# Engineering an antibody Fv against AriR

The target was the two-component-system connector protein AriR from Enterobacteriaceae.

Target sequence: MQTQPIIASLSDKTLENFFSRSGEAMAEEAKLLGDVAQEMLAVGMPLTNKNLIICLIKSLDCAEGVVQADIIRKTLEIVVSHTSDDF

Starting Fv, with heavy (HC) and light (LC) chains each numbered sequentially: VH: EVQLVESGGGLVQPGGSLRLSCAASGFTSGNYAFHWVRQAPGKGLEWVAAISSYFGGTYYADSVKGRFTISADTSKNTAYLQMNSLRAEDTAVYYCSRREVNEGFSVWGQGTLVTVSS VL: DIQMTQSPSSLSASVGDRVTITCRASQDVDISVAWYQQKPGKAPKLLIYSDDTLQSGVPSRFSGSRSGTDFTLTISSLQPEDFATYYCQQTSELPLTFGQGTKVEIK

A model of the two together, with the target as the first chain:
Amino acid sequence: MQTQPIIASLSDKTLENFFSRSGEAMAEEAKLLGDVAQEMLAVGMPLTNKNLIICLIKSLDCAEGVVQADIIRKTLEIVVSHTSDDF
Amino acid sequence: EVQLVESGGGLVQPGGSLRLSCAASGFTSGNYAFHWVRQAPGKGLEWVAAISSYFGGTYYADSVKGRFTISADTSKNTAYLQMNSLRAEDTAVYYCSRREVNEGFSVWGQGTLVTVSS
Amino acid sequence: DIQMTQSPSSLSASVGDRVTITCRASQDVDISVAWYQQKPGKAPKLLIYSDDTLQSGVPSRFSGSRSGTDFTLTISSLQPEDFATYYCQQTSELPLTFGQGTKVEIK
Repeated sequence: MQTQPIIASLSDKTLENFFSRSGEAMAEEAKLLGDVAQEMLAVGMPLTNKNLIICLIKSLDCAEGVVQADIIRKTLEIVVSHTSDDF
Repeated sequence: EVQLVESGGGLVQPGGSLRLSCAASGFTSGNYAFHWVRQAPGKGLEWVAAISSYFGGTYYADSVKGRFTISADTSKNTAYLQMNSLRAEDTAVYYCSRREVNEGFSVWGQGTLVTVSS
Repeated sequence: DIQMTQSPSSLSASVGDRVTITCRASQDVDISVAWYQQKPGKAPKLLIYSDDTLQSGVPSRFSGSRSGTDFTLTISSLQPEDFATYYCQQTSELPLTFGQGTKVEIK
């Protein structure tokens, strides 16, 4: 499975590389991250890992059911694990 | 054909409240955000608030934070701006726009006038 | 917050003139700029987005450019329908901010 096109616009290429290698195993997480990134652009937020984390945390508060919450949580873990400490 | 129609403006006293609506039609599906932009008489444009369609994140200009609340009903493709504790400086024409990417505002409503006066 | 400082605040020009309006961003960050035309009693109309991309239906006499933190709207040959107020806007970082406007008047 190819990485969502909007993920290629992120400043952090390690995320793009991770999802490119993951194939179908992380398809739901890649789709969610792409949807979040697109909405960040529609709102007017820079596409940074920090802003992605903020938005993912917000979407977790609105999750409908355990399955959606697990997808959001896993996506958040992926972004956090690929984020440098310098904020 | 894409359209945005604002409504709910009017004359209100300081400290009062109004609720504006922005009904969208003719747009394709997808991820988007509603924005409110205002223009005081004889003045320039000021961004006021935004709401994302996907997770409902809300964002406000400092001048309205704590007094205004943006919301949306995605099933009706409609955004709302609840304005409380209104002040004279809130007097403006309020426009809404809907956009899908980090581009300019290509579609605007006609605006709805809010006048805050004793 | 990124402030957009627009100049001039007004200008007078004749039909056929080349008109240039400039916006400067307060910070050296990677932002995109849009340009709007507004006539009295009307909503703004988008002319240019992403610094230099012409919106569909906008005449080719309008163009945009950037140099560092300076963004420019150019009207190559002013027409009678171009007398209006013009605004720039940075579209990339909240709060989204507009320039103060440039009124283009008939000489």

All structures were predicted and all outcomes computed from their interfaces, with nothing measured experimentally.

1. The swap HC N31Q, in CDR-H1, left the modelled interface about as good as that of the starting baseline. HC Asn31 had hydrogen-bonded to AriR Asp35 and rested against Gln38 and Glu39. The longer glutamine touched the same residues without those bonds, a loss perhaps offset by a new bond from HC Arg99 to the backbone of AriR Leu41.

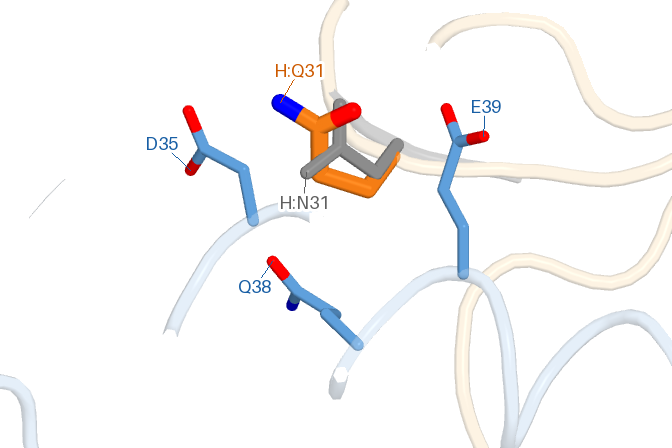
HC N31Q beside AriR Asp35, Gln38 and Glu39, with the old side chain gray, the new one orange and target residues blue. Dashes in these pictures mark polar contacts in a single prediction; some don't hold up in repeat predictions, and the text doesn't count them.

2. HC N31S made no appreciable difference in silico. Serine stayed against AriR Gln38 and Glu39 but gave up the hydrogen bonds to Asp35, suggesting that they contributed little.

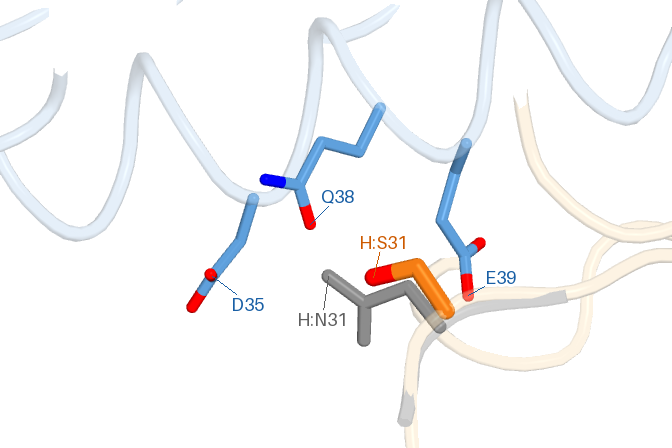
HC N31S beside AriR Asp35, Gln38 and Glu39.

3. HC V101G, in CDR-H3, was predicted to strengthen binding, and this mutant became the baseline. Valine had only grazed AriR Leu41 and Ala42, whereas glycine formed a backbone-to-backbone hydrogen bond with Ala42. Removing the branched side chain probably let the loop approach the end of the target helix. HC Phe55 also gained contact with AriR Glu39 and Lys58.

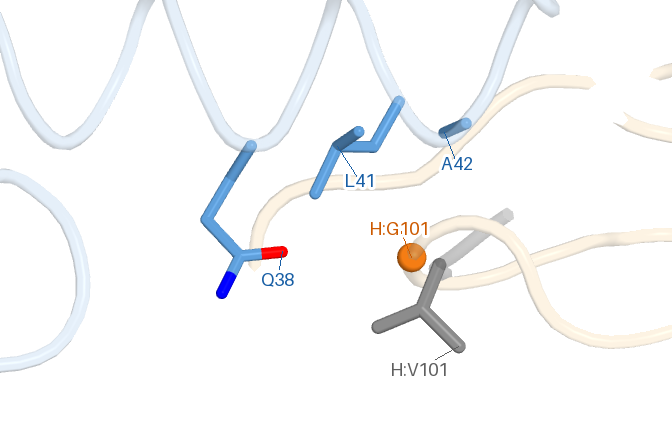
HC V101G beside AriR Gln38, Leu41 and Ala42.

4. With HC R99P, in CDR-H3, the modelled interface deteriorated sharply. Arginine had lain against AriR Ala42, but the mutant could not be placed reliably on the target. Proline both removes the long side chain and constrains the backbone, and either effect could have mattered.

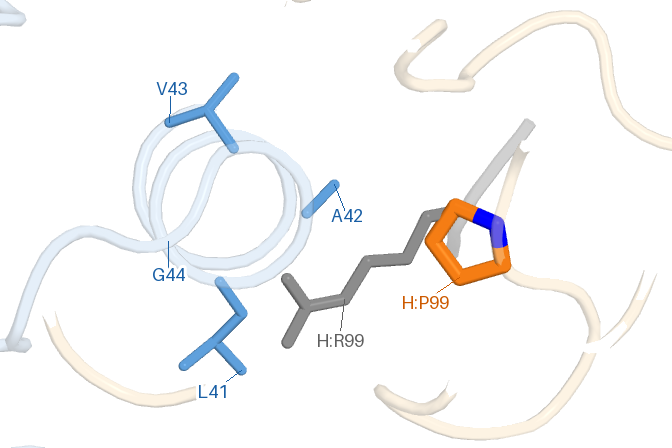
HC R99P laid onto the baseline pose, near AriR Leu41 to Gly44.

5. HC N31S combined with HC S52A, in CDR-H2, performed much like the baseline in silico. HC Ser31 bonded to the backbone of AriR Asp35, whereas the baseline's asparagine had only leaned on Gln38. HC Ala52 traded a hydrogen bond to AriR Glu39 for simple contact. The backbone of HC Phe55 now bonded to that glutamate, possibly replacing the lost hydroxyl. Neither swap was kept.

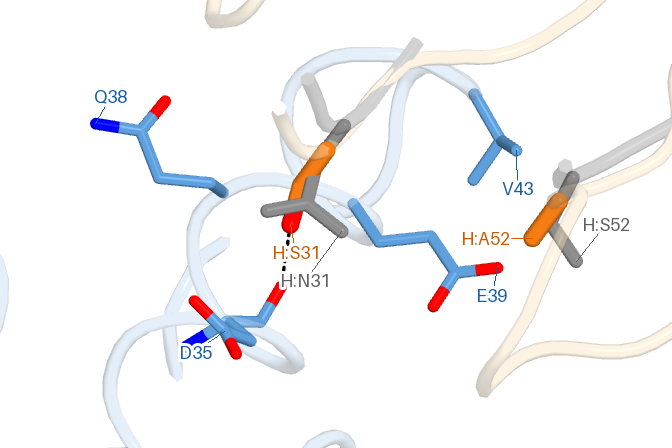
HC N31S and HC S52A with AriR Asp35, Gln38, Glu39 and Val43.

6. HC S53T, in CDR-H2, was expected neither to help nor to hurt. The baseline's serine and the mutant's threonine both merely brushed AriR Glu39, so the added methyl group apparently had little to engage.

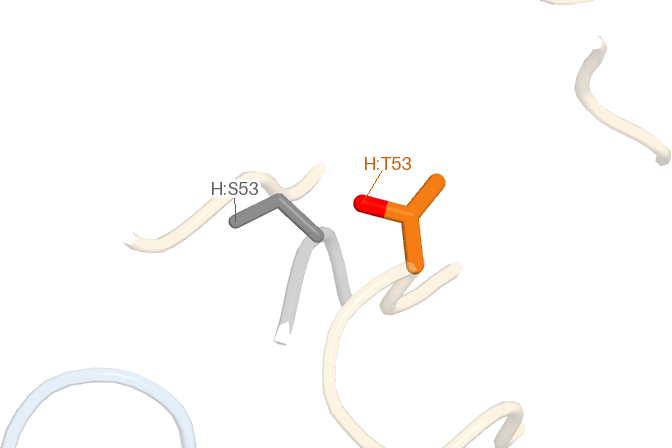
HC S53T, with no AriR residue near enough to be drawn.

7. Together, HC F55K in CDR-H2 and HC R99V were predicted to weaken binding greatly. HC Phe55 had spanned AriR Glu39, Cys55, Lys58 and Ser59. Lysine instead made a salt bridge to Asp35, while its backbone bonded to Glu39. HC Val99 scarcely reached the target, the pose shifted, and HC His35 moved its hydrogen bond from AriR Ala42 to Val43. The new charge pair evidently did not compensate, though neither swap could be blamed alone.

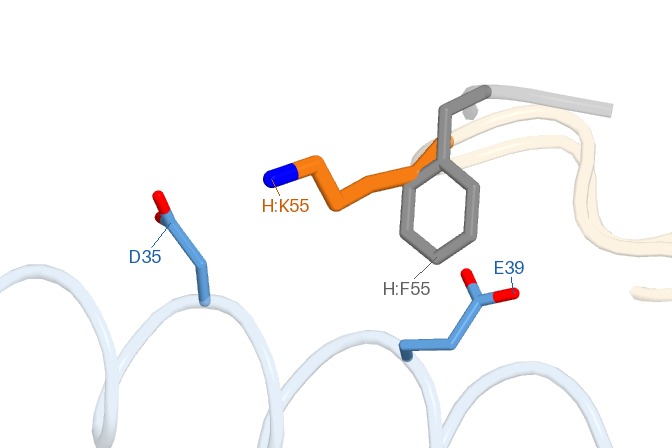
HC F55K near AriR Asp35 and Glu39, with the old binder laid onto the new pose.

8. The HC S52N mutant underperformed badly in silico. Serine had hydrogen-bonded to AriR Glu39, and with asparagine no dependable pose emerged. Asparagine can also donate hydrogen bonds, so its greater size was the likelier problem where the loop met this glutamate.

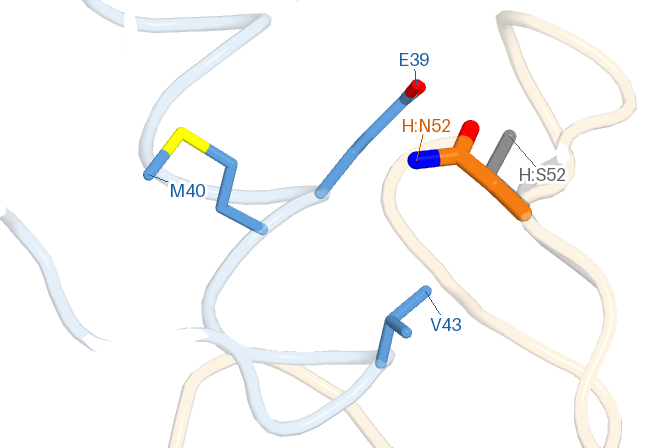
HC S52N beside AriR Glu39, Met40 and Val43.

9. LC L94H, in CDR-L3, left predicted binding essentially unchanged. Histidine lost leucine's packing against AriR Val43 and Gly44 but preserved the backbone-to-backbone hydrogen bond with Gly44. The main chain therefore seemed more important here than the side chain.

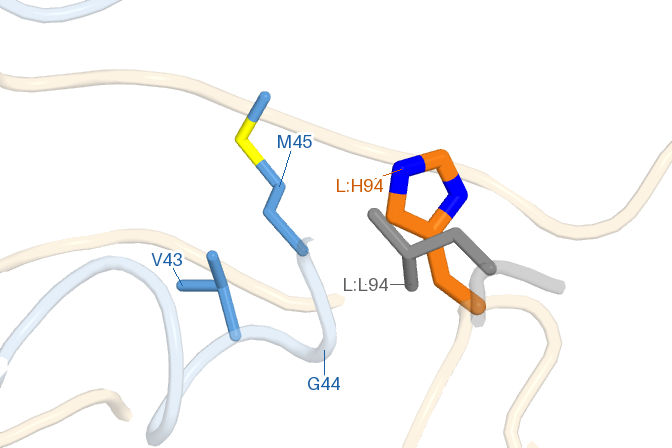
LC L94H beside AriR Val43, Gly44 and Met45.

10. Pairing HC H35F in CDR-H1 with HC Y59M in CDR-H2 was expected to hurt severely. Histidine had bonded to the backbone of AriR Ala42 and touched Val43, while tyrosine had covered Val43 and Met45. Phenylalanine cannot make that bond, and methionine lacks a flat ring. Either loss was a plausible cause, but the mutant's pose was too uncertain to interpret.

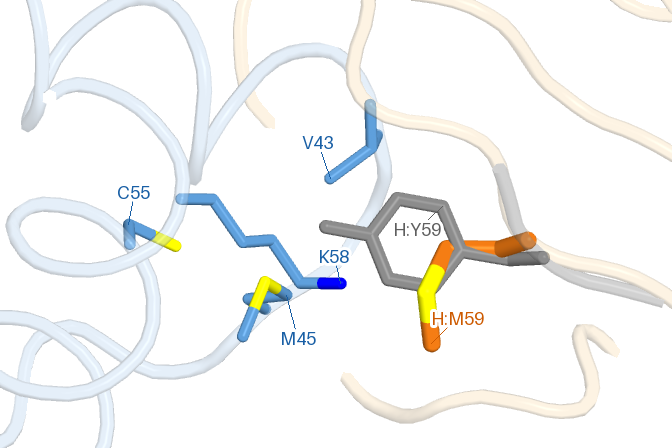
HC Y59M laid onto the baseline pose, near AriR Val43, Met45, Cys55 and Lys58.

11. HC R99A caused a large deterioration of the modelled interface. Alanine hardly reached AriR Ala42, against which arginine had rested. HC Asn102 also lost contact with AriR Leu41, as did HC Phe55 with AriR Lys58. Since alanine lacks proline's backbone constraint, the arginine side chain itself appeared necessary, perhaps partly as a support for neighboring residues.

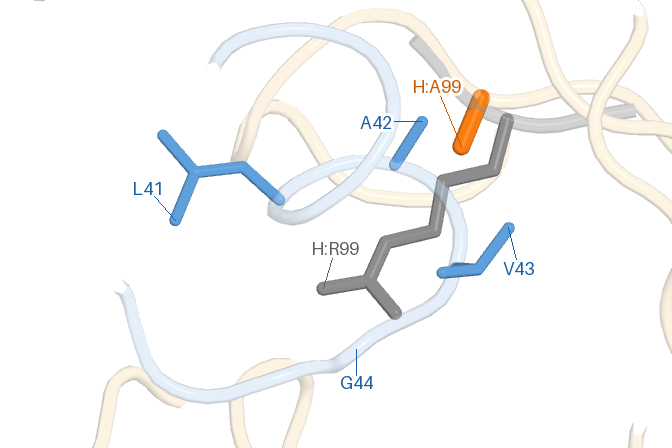
HC R99A beside AriR Leu41 to Gly44.

12. A mutant carrying HC N31P and, in CDR-H2, HC Y54W roughly matched the baseline in silico. Proline added contact with AriR Asp35 and Glu39. Tryptophan lost tyrosine's contact with AriR Leu32 but retained its backbone bond to Glu39. Both positions seemed tolerant, although opposing effects might have cancelled.

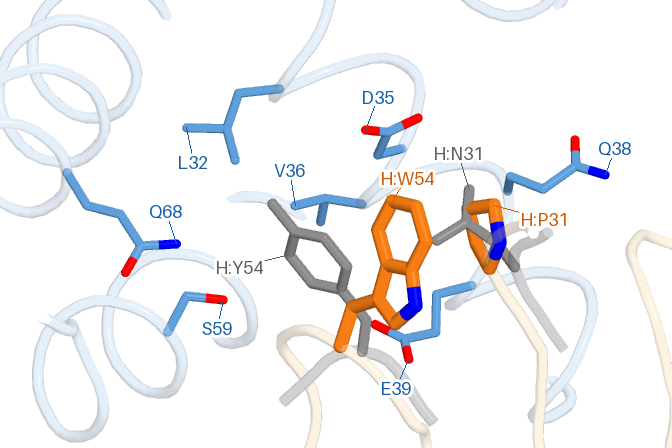
HC N31P and HC Y54W with AriR residues including Leu32, Asp35, Gln38 and Glu39.

13. The CDR-L3 swaps LC L94F and LC L96I were predicted to weaken binding drastically. LC Leu94 had held AriR Val43 and Gly44, which LC Leu96 only skimmed. The reshaped side chains may have disturbed the loop's bond to Gly44, but without a trustworthy pose the contacts offered no explanation.

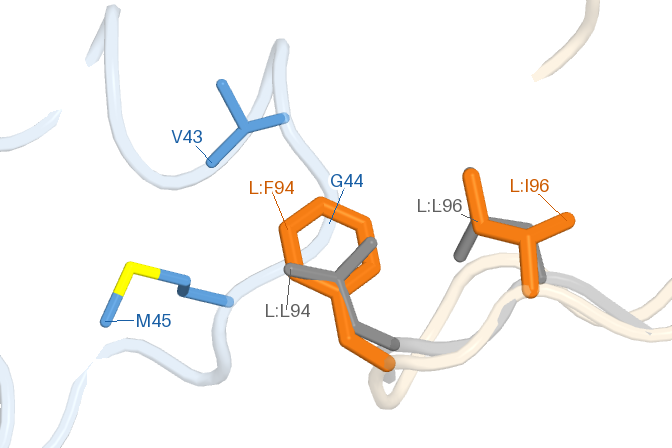
LC L94F and LC L96I laid onto the baseline pose, near AriR Val43, Gly44 and Met45.

14. HC S52T with LC L94F underperformed in silico. Threonine kept the hydrogen bond to AriR Glu39 and pressed against it, while phenylalanine kept the backbone bond to AriR Gly44 but lost leucine's packing. HC Phe55 exchanged AriR Cys55 and Lys58 for Val36. Extra bulk at either swapped position could have been responsible.

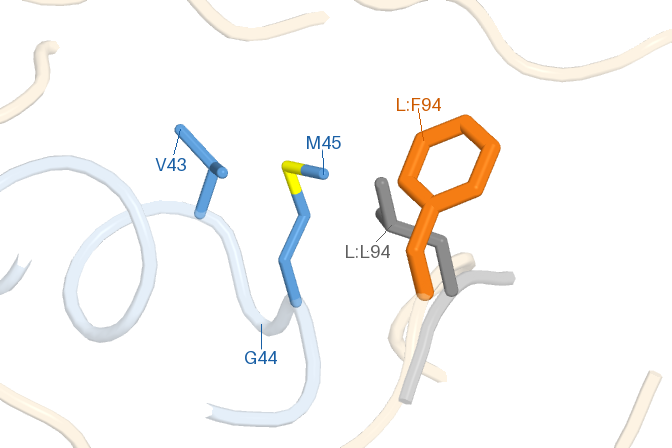
LC L94F beside AriR Val43, Gly44 and Met45.

15. With HC S52A and HC F55Y, the modelled interface improved, and both swaps entered the baseline. Alanine again replaced serine's hydrogen bond to AriR Glu39 with close contact. Tyrosine left AriR Cys55 and Lys58 for Leu32, Asp35 and Val36, still touching Glu39 and Ser59 and adding backbone hydrogen bonds to both. HC Asn31 and the HC Gly56 backbone also bonded to Glu39, although HC Tyr54 lost its packing. The loop seemed to cradle the carboxylate better, but neither swap was tested alone.

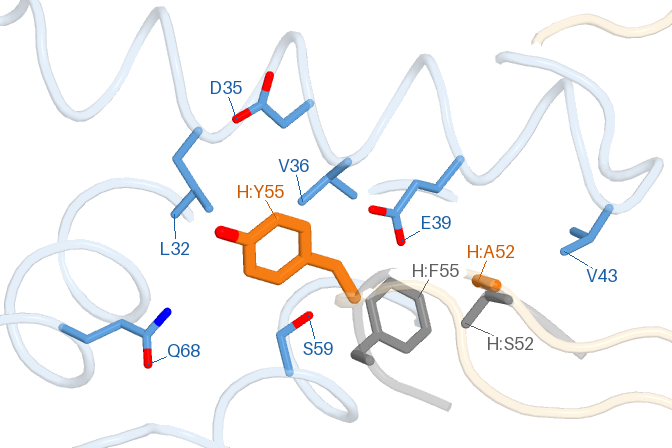
HC S52A and HC F55Y with AriR residues including Leu32, Asp35, Val36, Glu39 and Ser59.

16. LC L94E had no clear effect on predicted binding and was not retained. Like histidine, glutamate gave up leucine's packing while keeping the backbone bond to AriR Gly44. HC Tyr59 lost a hydrogen bond to AriR Lys58, apparently at little cost.

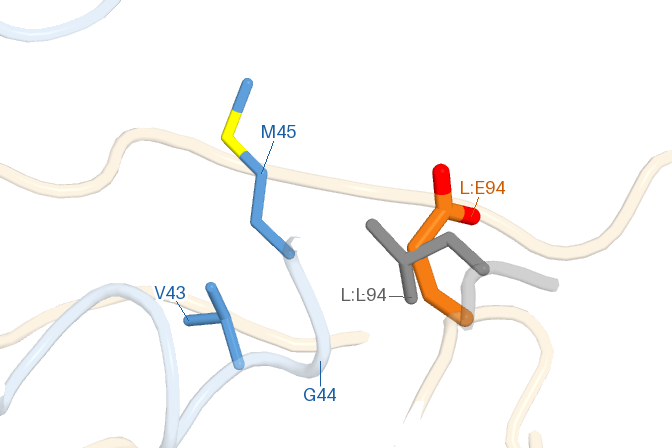
LC L94E beside AriR Val43, Gly44 and Met45.

The best design carried HC S52A, F55Y and V101G. It far outperformed the starting Fv in silico, although confidence in its predicted interface was only moderate.

Final sequence: VH: EVQLVESGGGLVQPGGSLRLSCAASGFTSGNYAFHWVRQAPGKGLEWVAAIASYYGGTYYADSVKGRFTISADTSKNTAYLQMNSLRAEDTAVYYCSRREGNEGFSVWGQGTLVTVSS VL: DIQMTQSPSSLSASVGDRVTITCRASQDVDISVAWYQQKPGKAPKLLIYSDDTLQSGVPSRFSGSRSGTDFTLTISSLQPEDFATYYCQQTSELPLTFGQGTKVEIK

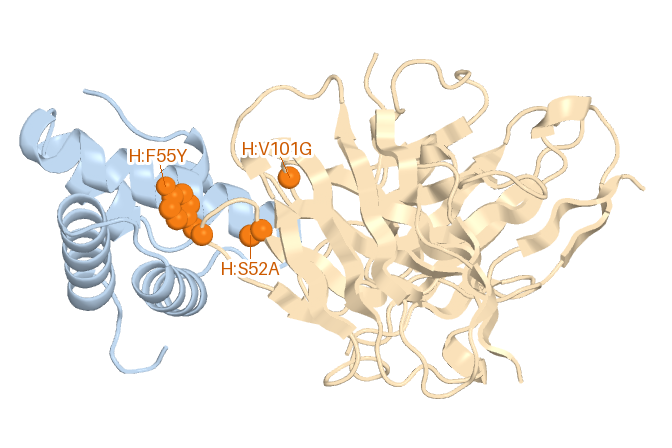
The final complex, with AriR pale blue, the Fv pale orange and side chains that differ from the start as orange spheres.

The predictions favored a binder that surrounded AriR Glu39 with hydrogen bonds, largely from the CDR-H2 backbone. This worked best with a small residue at HC 52 and an aromatic one at HC 55, particularly alanine with tyrosine. At the end of the target helix, HC His35 bonded to the Ala42 backbone, and HC Arg99 to those of Leu41 and Ala42. Glycine was preferred to valine at HC 101, although its own bond was not among the final contacts. HC Ala33, Ala50 and Tyr59 offered nonpolar surfaces to AriR Val43, and the backbone at LC 94 held AriR Gly44.

The models tolerated varied residues at HC 31, conservative swaps at HC 53 and 54, and histidine or glutamate at LC 94. They disfavored replacing HC Arg99 or enlarging HC 52. HC F55K, H35F and Y59M, along with LC L94F and L96I, appeared only in unfavorable pairs and so warranted caution, though their individual effects remained unresolved.